User: The target is subunit 21 of Mediator, the RNA polymerase II coactivator complex, from Mucoromycotina. The binder is a 68-residue minibinder.

Target sequence, possibly a single domain: MDRLTQLQDAIDAMARMFTNSIYYVHEKSGMAELNPEIPVTQPKVQADEPQIFQDNVRELVSDLVKKAKEIDALIELLPGIQQTEEQQMELLKSLEDENQQANREYQEAVKEMEQVKEQINRSLRAIADDTQQSSLK

Starting binder: SLVALRRSQMPPEPSPVDRAVLATLARMDRIIASGGDLPDDYDEVERESPRAATDAAREAIREHRRRR

What does the site look like?

Expert: It is mostly helical and largely hydrophobic. The binder's first helix meets target V57, V61 and V65, its second lies along F18, I22 and V25, and its third reaches from Y23 past I11 to I75. All structures here, and all gains, losses and ties, are computed estimates rather than measurements.

User: What happens in the first round, with G36T and L38Q?

Expert: The pair scores about level with the start, which remains the current lead. In the binder's loop, G36's backbone hydrogen bond to target H26 and L38's packing there both disappear, and T36 only grazes the target. New contacts, including binder T24 and V45 against target I22, may compensate.

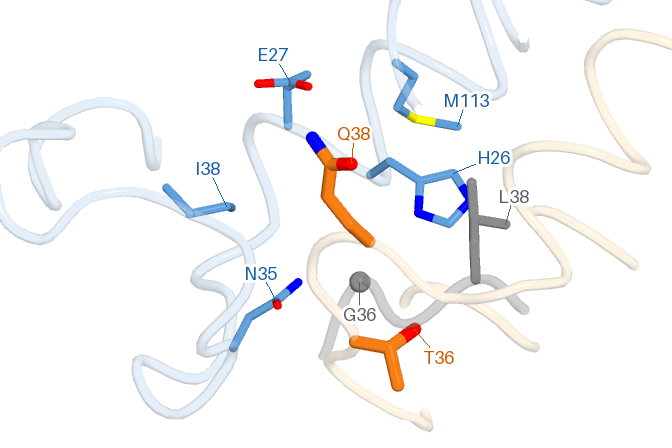
G36T and L38Q near target H26 and E27, with old side chains gray, new ones orange and target residues blue. Throughout, dashed lines are the polar contacts of just the one model drawn; the text counts only contacts that most of the models share.

User: What about R27F with D37R?

Expert: The prediction hardly moves, so neither is kept. In the second helix, F27 rests on target I22, which arginine only brushed, but binder I31 loses that contact. Loop position 37 stays peripheral, trading a faint touch on target E33 for one on L34.

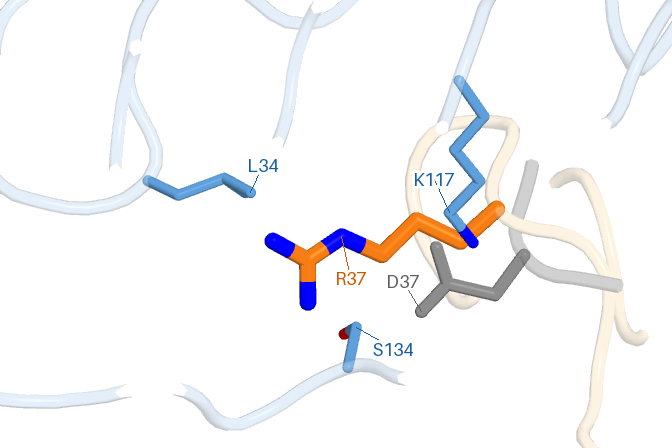
D37R with target L34, K117 and S134.

User: And D37P alone?

Expert: It ties with the start and is set aside. Aspartate skimmed target E33, while proline has no lasting partner. The binder shifts, gaining packing on target I22 and losing L38's contact with target H26, possibly an even exchange.

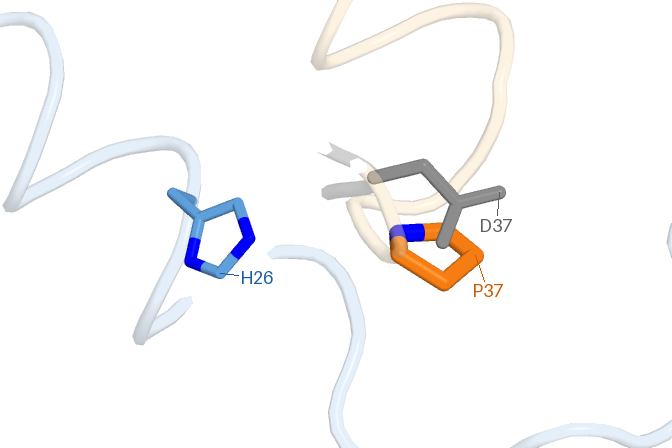
D37P with target H26.

User: How does R68N fare?

Expert: It outperforms the start in silico and becomes the current lead. The binder's terminal residue moves from the fringe of target E76 and G80 to that of Q82. Farther away, binder E46 gains packing on target Y23, and binder A52 on F18. The faint local contacts do not explain the improvement.

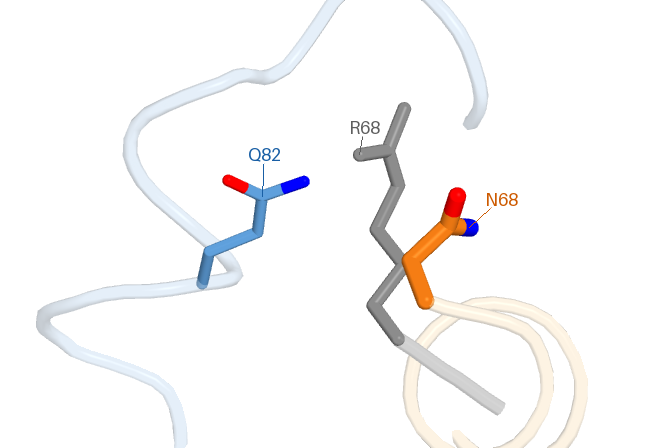
R68N with target Q82.

User: What does R47P do?

Expert: It scores far below the current lead. R47 lay against target N103, but the variant cannot be placed reliably on the target. Proline lacks the backbone hydrogen needed for helical bonding, so it probably disrupts the third helix.

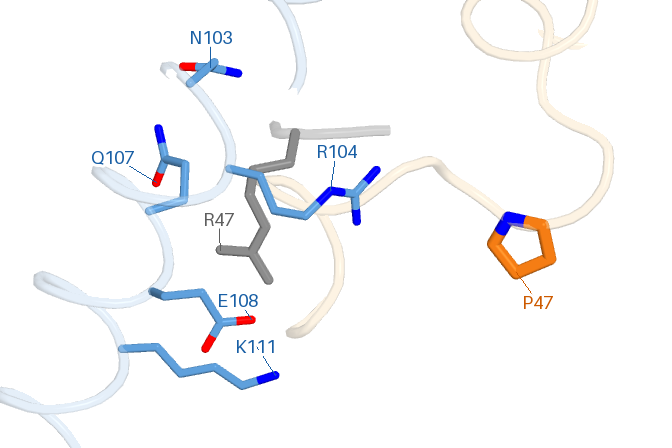
R47P laid onto the earlier pose, near target N103, R104 and Q107.

User: And R51W, in the same helix?

Expert: This is a much poorer predicted binder. Arginine had no stable partner, whereas tryptophan presses on target A15 and F18. The pose shifts, and despite new contacts near target I11, binder Y42 and E46 lose their packing on Y23, and binder S49 on F18. The bulky ring seems to push the helix out of place.

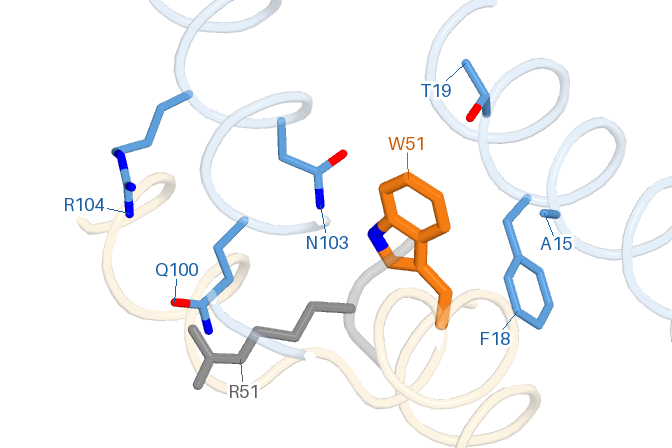
R51W with target A15, F18 and T19.

User: What comes of D37L with Y42R?

Expert: Together they score above the current lead, and both carry forward. Position 37 only grazes target H26, before and after. In the third helix, R42 keeps tyrosine's packing on target Y23 but loses its hydrogen bond there and its contact with H26. These contacts leave the gain unexplained, and neither substitution can be credited alone.

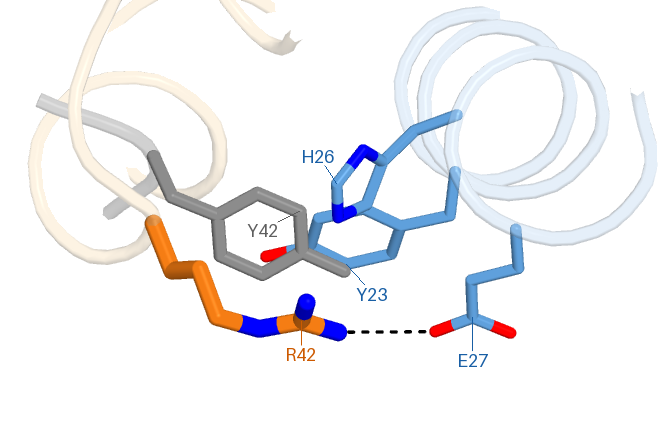
Y42R with target Y23, H26 and E27.

User: How about H64R?

Expert: It underperforms the new lead in silico. Like histidine, arginine sits against target I75, E76 and L78, and it adds hydrogen bonds to the backbone of I75 and L78. Confining a flexible, charged side chain beside hydrophobic residues may cost more than those bonds return.

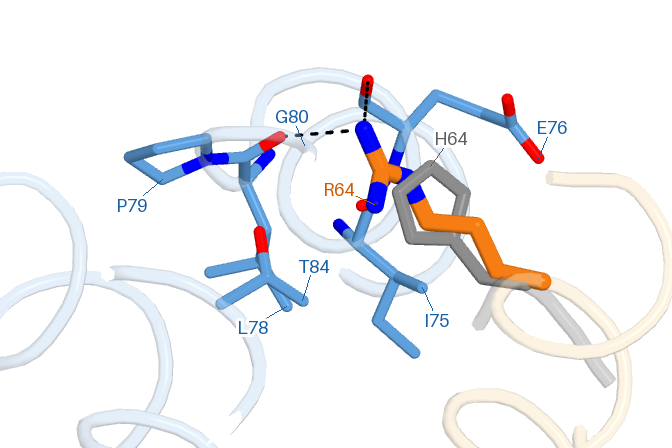
H64R with target I75, E76 and L78.

User: What is the result for A57L?

Expert: It scores below the current lead. Alanine in the third helix meets target I11, and leucine also reaches L7, I75 and L95. However, binder I61 loses target I75 and L78, suggesting that the larger residue displaces its neighbor.

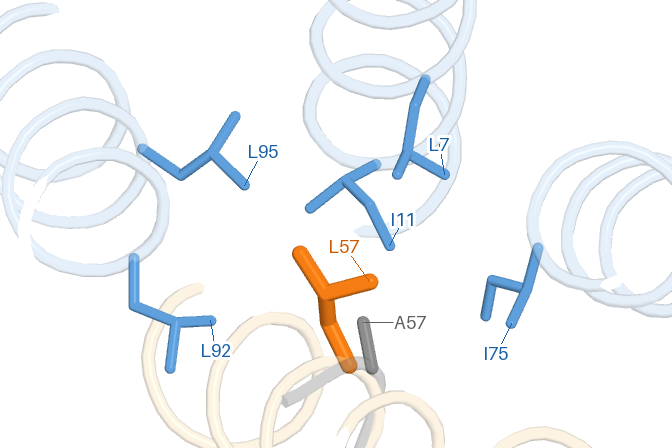
A57L with target L7, I11, I75 and L95.

User: And M28H, in the second helix?

Expert: Predicted binding is far poorer. Methionine lay against target S21 and V25, and with histidine no dependable arrangement emerges. A rigid, polar ring is probably a bad substitute for a pliable hydrophobic chain here.

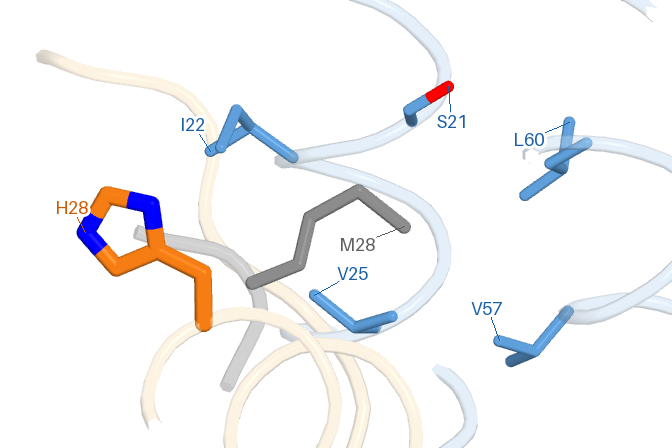
M28H laid onto the earlier pose, near target S21, I22 and V25.

User: How does H64M compare?

Expert: It scores about the same as the current lead, so histidine stays. Methionine keeps target I75 and L78 and exchanges E76 for P79. This patch appears to accept a neutral side chain more readily than arginine.

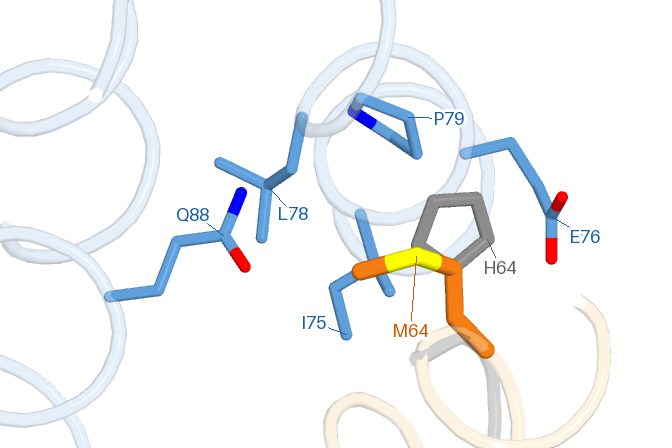
H64M with target I75, E76, L78 and P79.

User: What does the round with R27P show?

Expert: The variant underperforms badly in silico. Proline still touches target I22, as arginine did, but binder I31, L38 and R42 lose their respective packing on target I22, H26 and Y23. Distortion of the second helix is a likely cause.

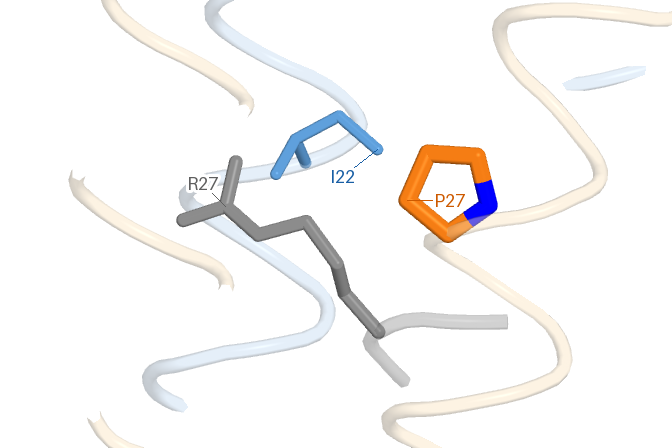
R27P with target I22.

User: What about I31V with R42I?

Expert: They make a poorer predicted binder. The shorter V31 in the second helix holds target V25 and H26 but no longer reaches I22. I42 retains arginine's contact with target Y23, while binder V45 loses its own. Either substitution could be responsible.

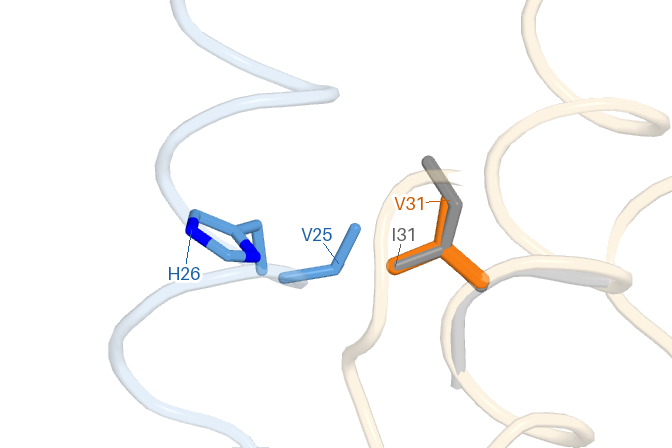
I31V with target V25 and H26.

User: And R67K?

Expert: The predicted effect is neutral, and arginine is retained. R67, ending the third helix, forms a salt bridge with target E76, while lysine finds no steady partner. That bridge may contribute little, as is common for pairs exposed to water.

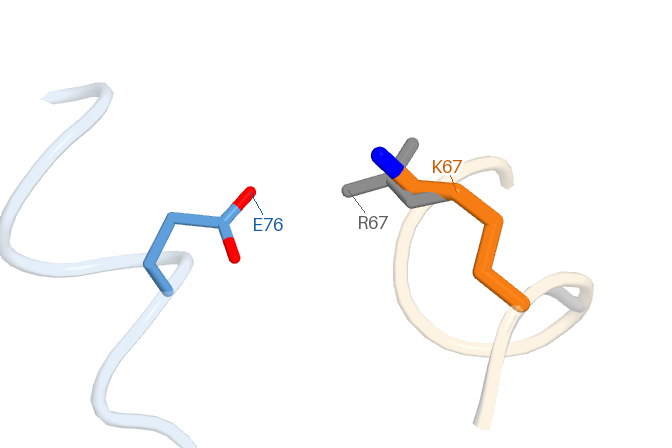
R67K with target E76.

User: How do I32R and G36E do together?

Expert: They score below the current lead. R32 keeps isoleucine's partners, target V25 and F53, but brings charge to a hydrophobic patch. E36 loses glycine's backbone hydrogen bond to target H26. That bond also vanished in the first round without a net penalty, which casts suspicion on R32, though neither substitution is isolated.

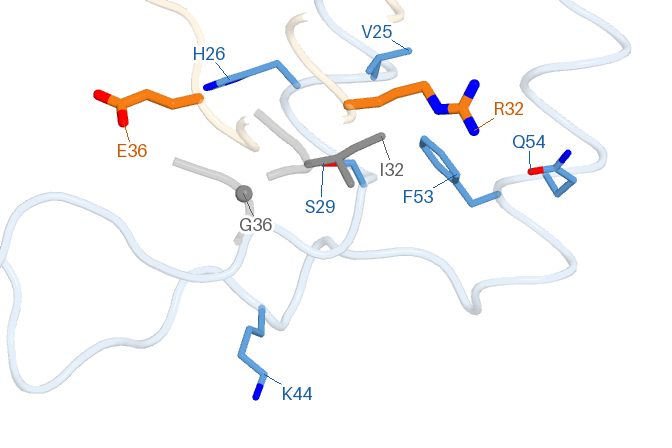
I32R and G36E with target V25, H26 and F53.

User: What does V21I change?

Expert: It underperforms in silico. In the second helix, isoleucine keeps valine's contact with target F18 and adds L64, while binder I61 loses target L78. The space may already be full, so that even one extra carbon disturbs the fit.

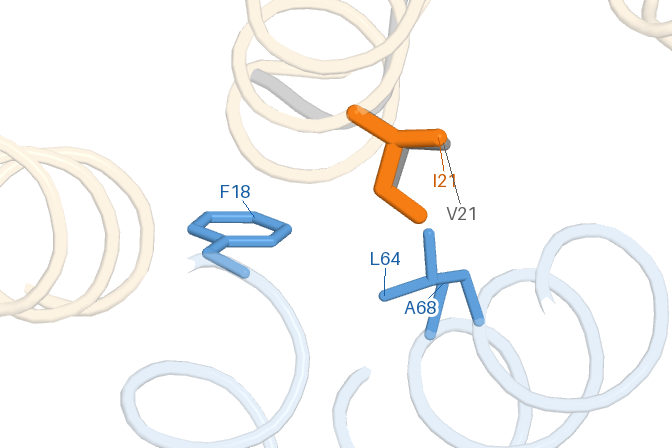
V21I with target F18, L64 and A68.

User: And V45M with S49N?

Expert: This third-helix pair is a poorer predicted binder. V45 met target I22 and Y23, but methionine keeps only I22. S49 fitted against target F18 and T19, which asparagine merely skims. Binder E46 also loses its hydrogen bond to Y23. Larger side chains may fit this face badly, though their effects cannot be separated.

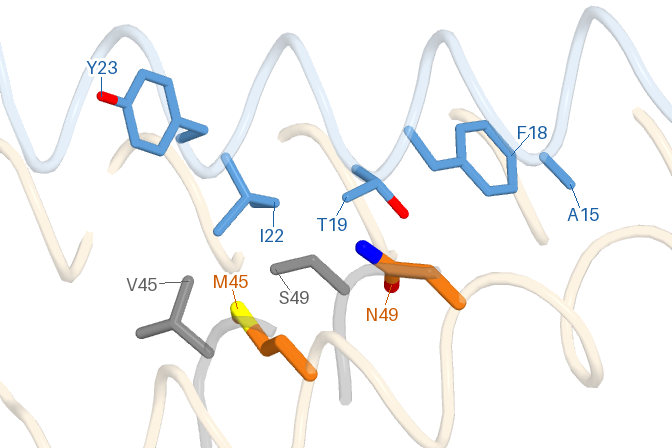
V45M and S49N with target F18, T19, I22 and Y23.

User: How does A20V turn out?

Expert: It is on a par with the current lead in silico and is not adopted. Both alanine and valine lean on target F18 from the second helix, so the added bulk seems tolerated without benefit.

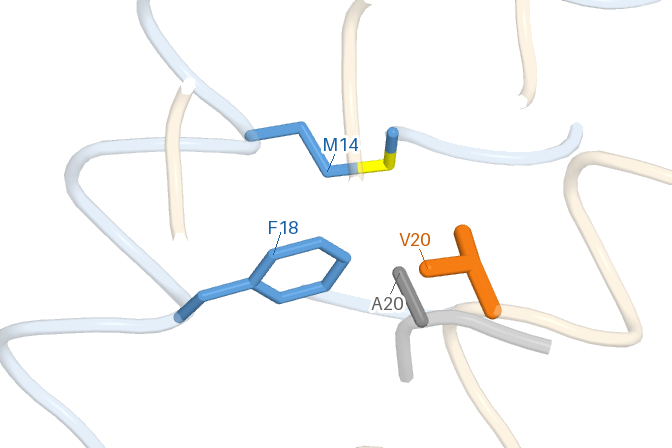
A20V with target M14 and F18.

User: What about D40V?

Expert: It outperforms the current lead in silico and is kept. Aspartate in the loop had no lasting target contact, whereas valine settles against target I22 and H26. Binder I31 and L38 give up their respective contacts with those residues, while binder V45 gains target T19. Replacing an unpaired charge with a hydrophobic group plausibly lets the loop cover this patch.

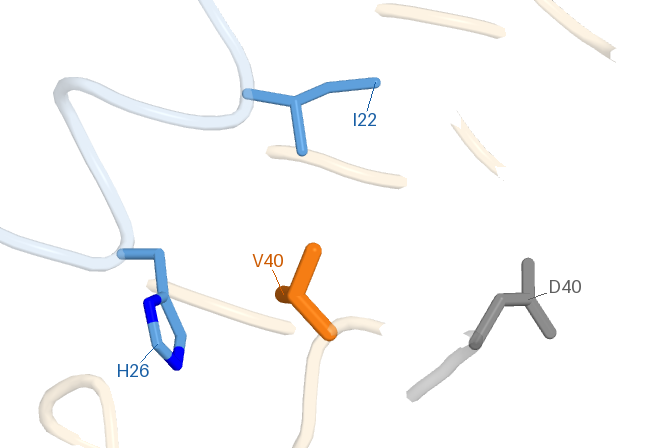
D40V with target I22 and H26.

User: Which design is best overall?

Expert: The one carrying D37L, D40V, Y42R and R68N. It scores far above the start, and its interface is predicted with confidence.

Final binder: SLVALRRSQMPPEPSPVDRAVLATLARMDRIIASGGLLPVDRDEVERESPRAATDAAREAIREHRRRN

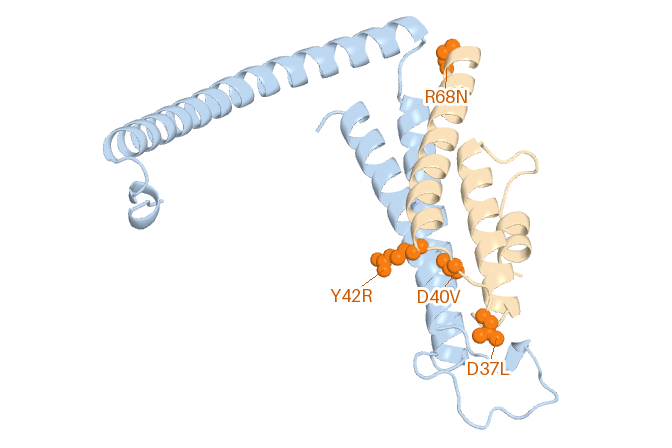
The final complex, with the target pale blue, the binder pale orange and the side chains of D37L, D40V, Y42R and R68N as orange spheres.

User: So what does this target want from a binder?

Expert: The predictions favor a closely fitted, mostly hydrophobic face. On the binder's second helix, A20, V21 and T24 cover target F18, while M28, I31 and I32 gather around target V25. Methionine is strongly preferred to histidine at 28, and valine to isoleucine at 21. In the following loop, valine is favored over aspartate at 40, beside target I22 and H26.

Along the third helix, the favored design keeps compact residues at 45, 49, 53 and 57, facing the target stretch from I11 to Y23. Binder I61 and H64 cover target I75 and L78, with methionine also acceptable at 64. N68 and the pairing of L37 with R42 are favored too, without a clear structural reason.

The predictions argue against proline within the helices, extra bulk at 21, 51 or 57, and arginine at 64 or, less certainly, 32. Reaching more of the target is not enough: several larger side chains do so, yet cost other binder residues their packing and give poorer predicted binders.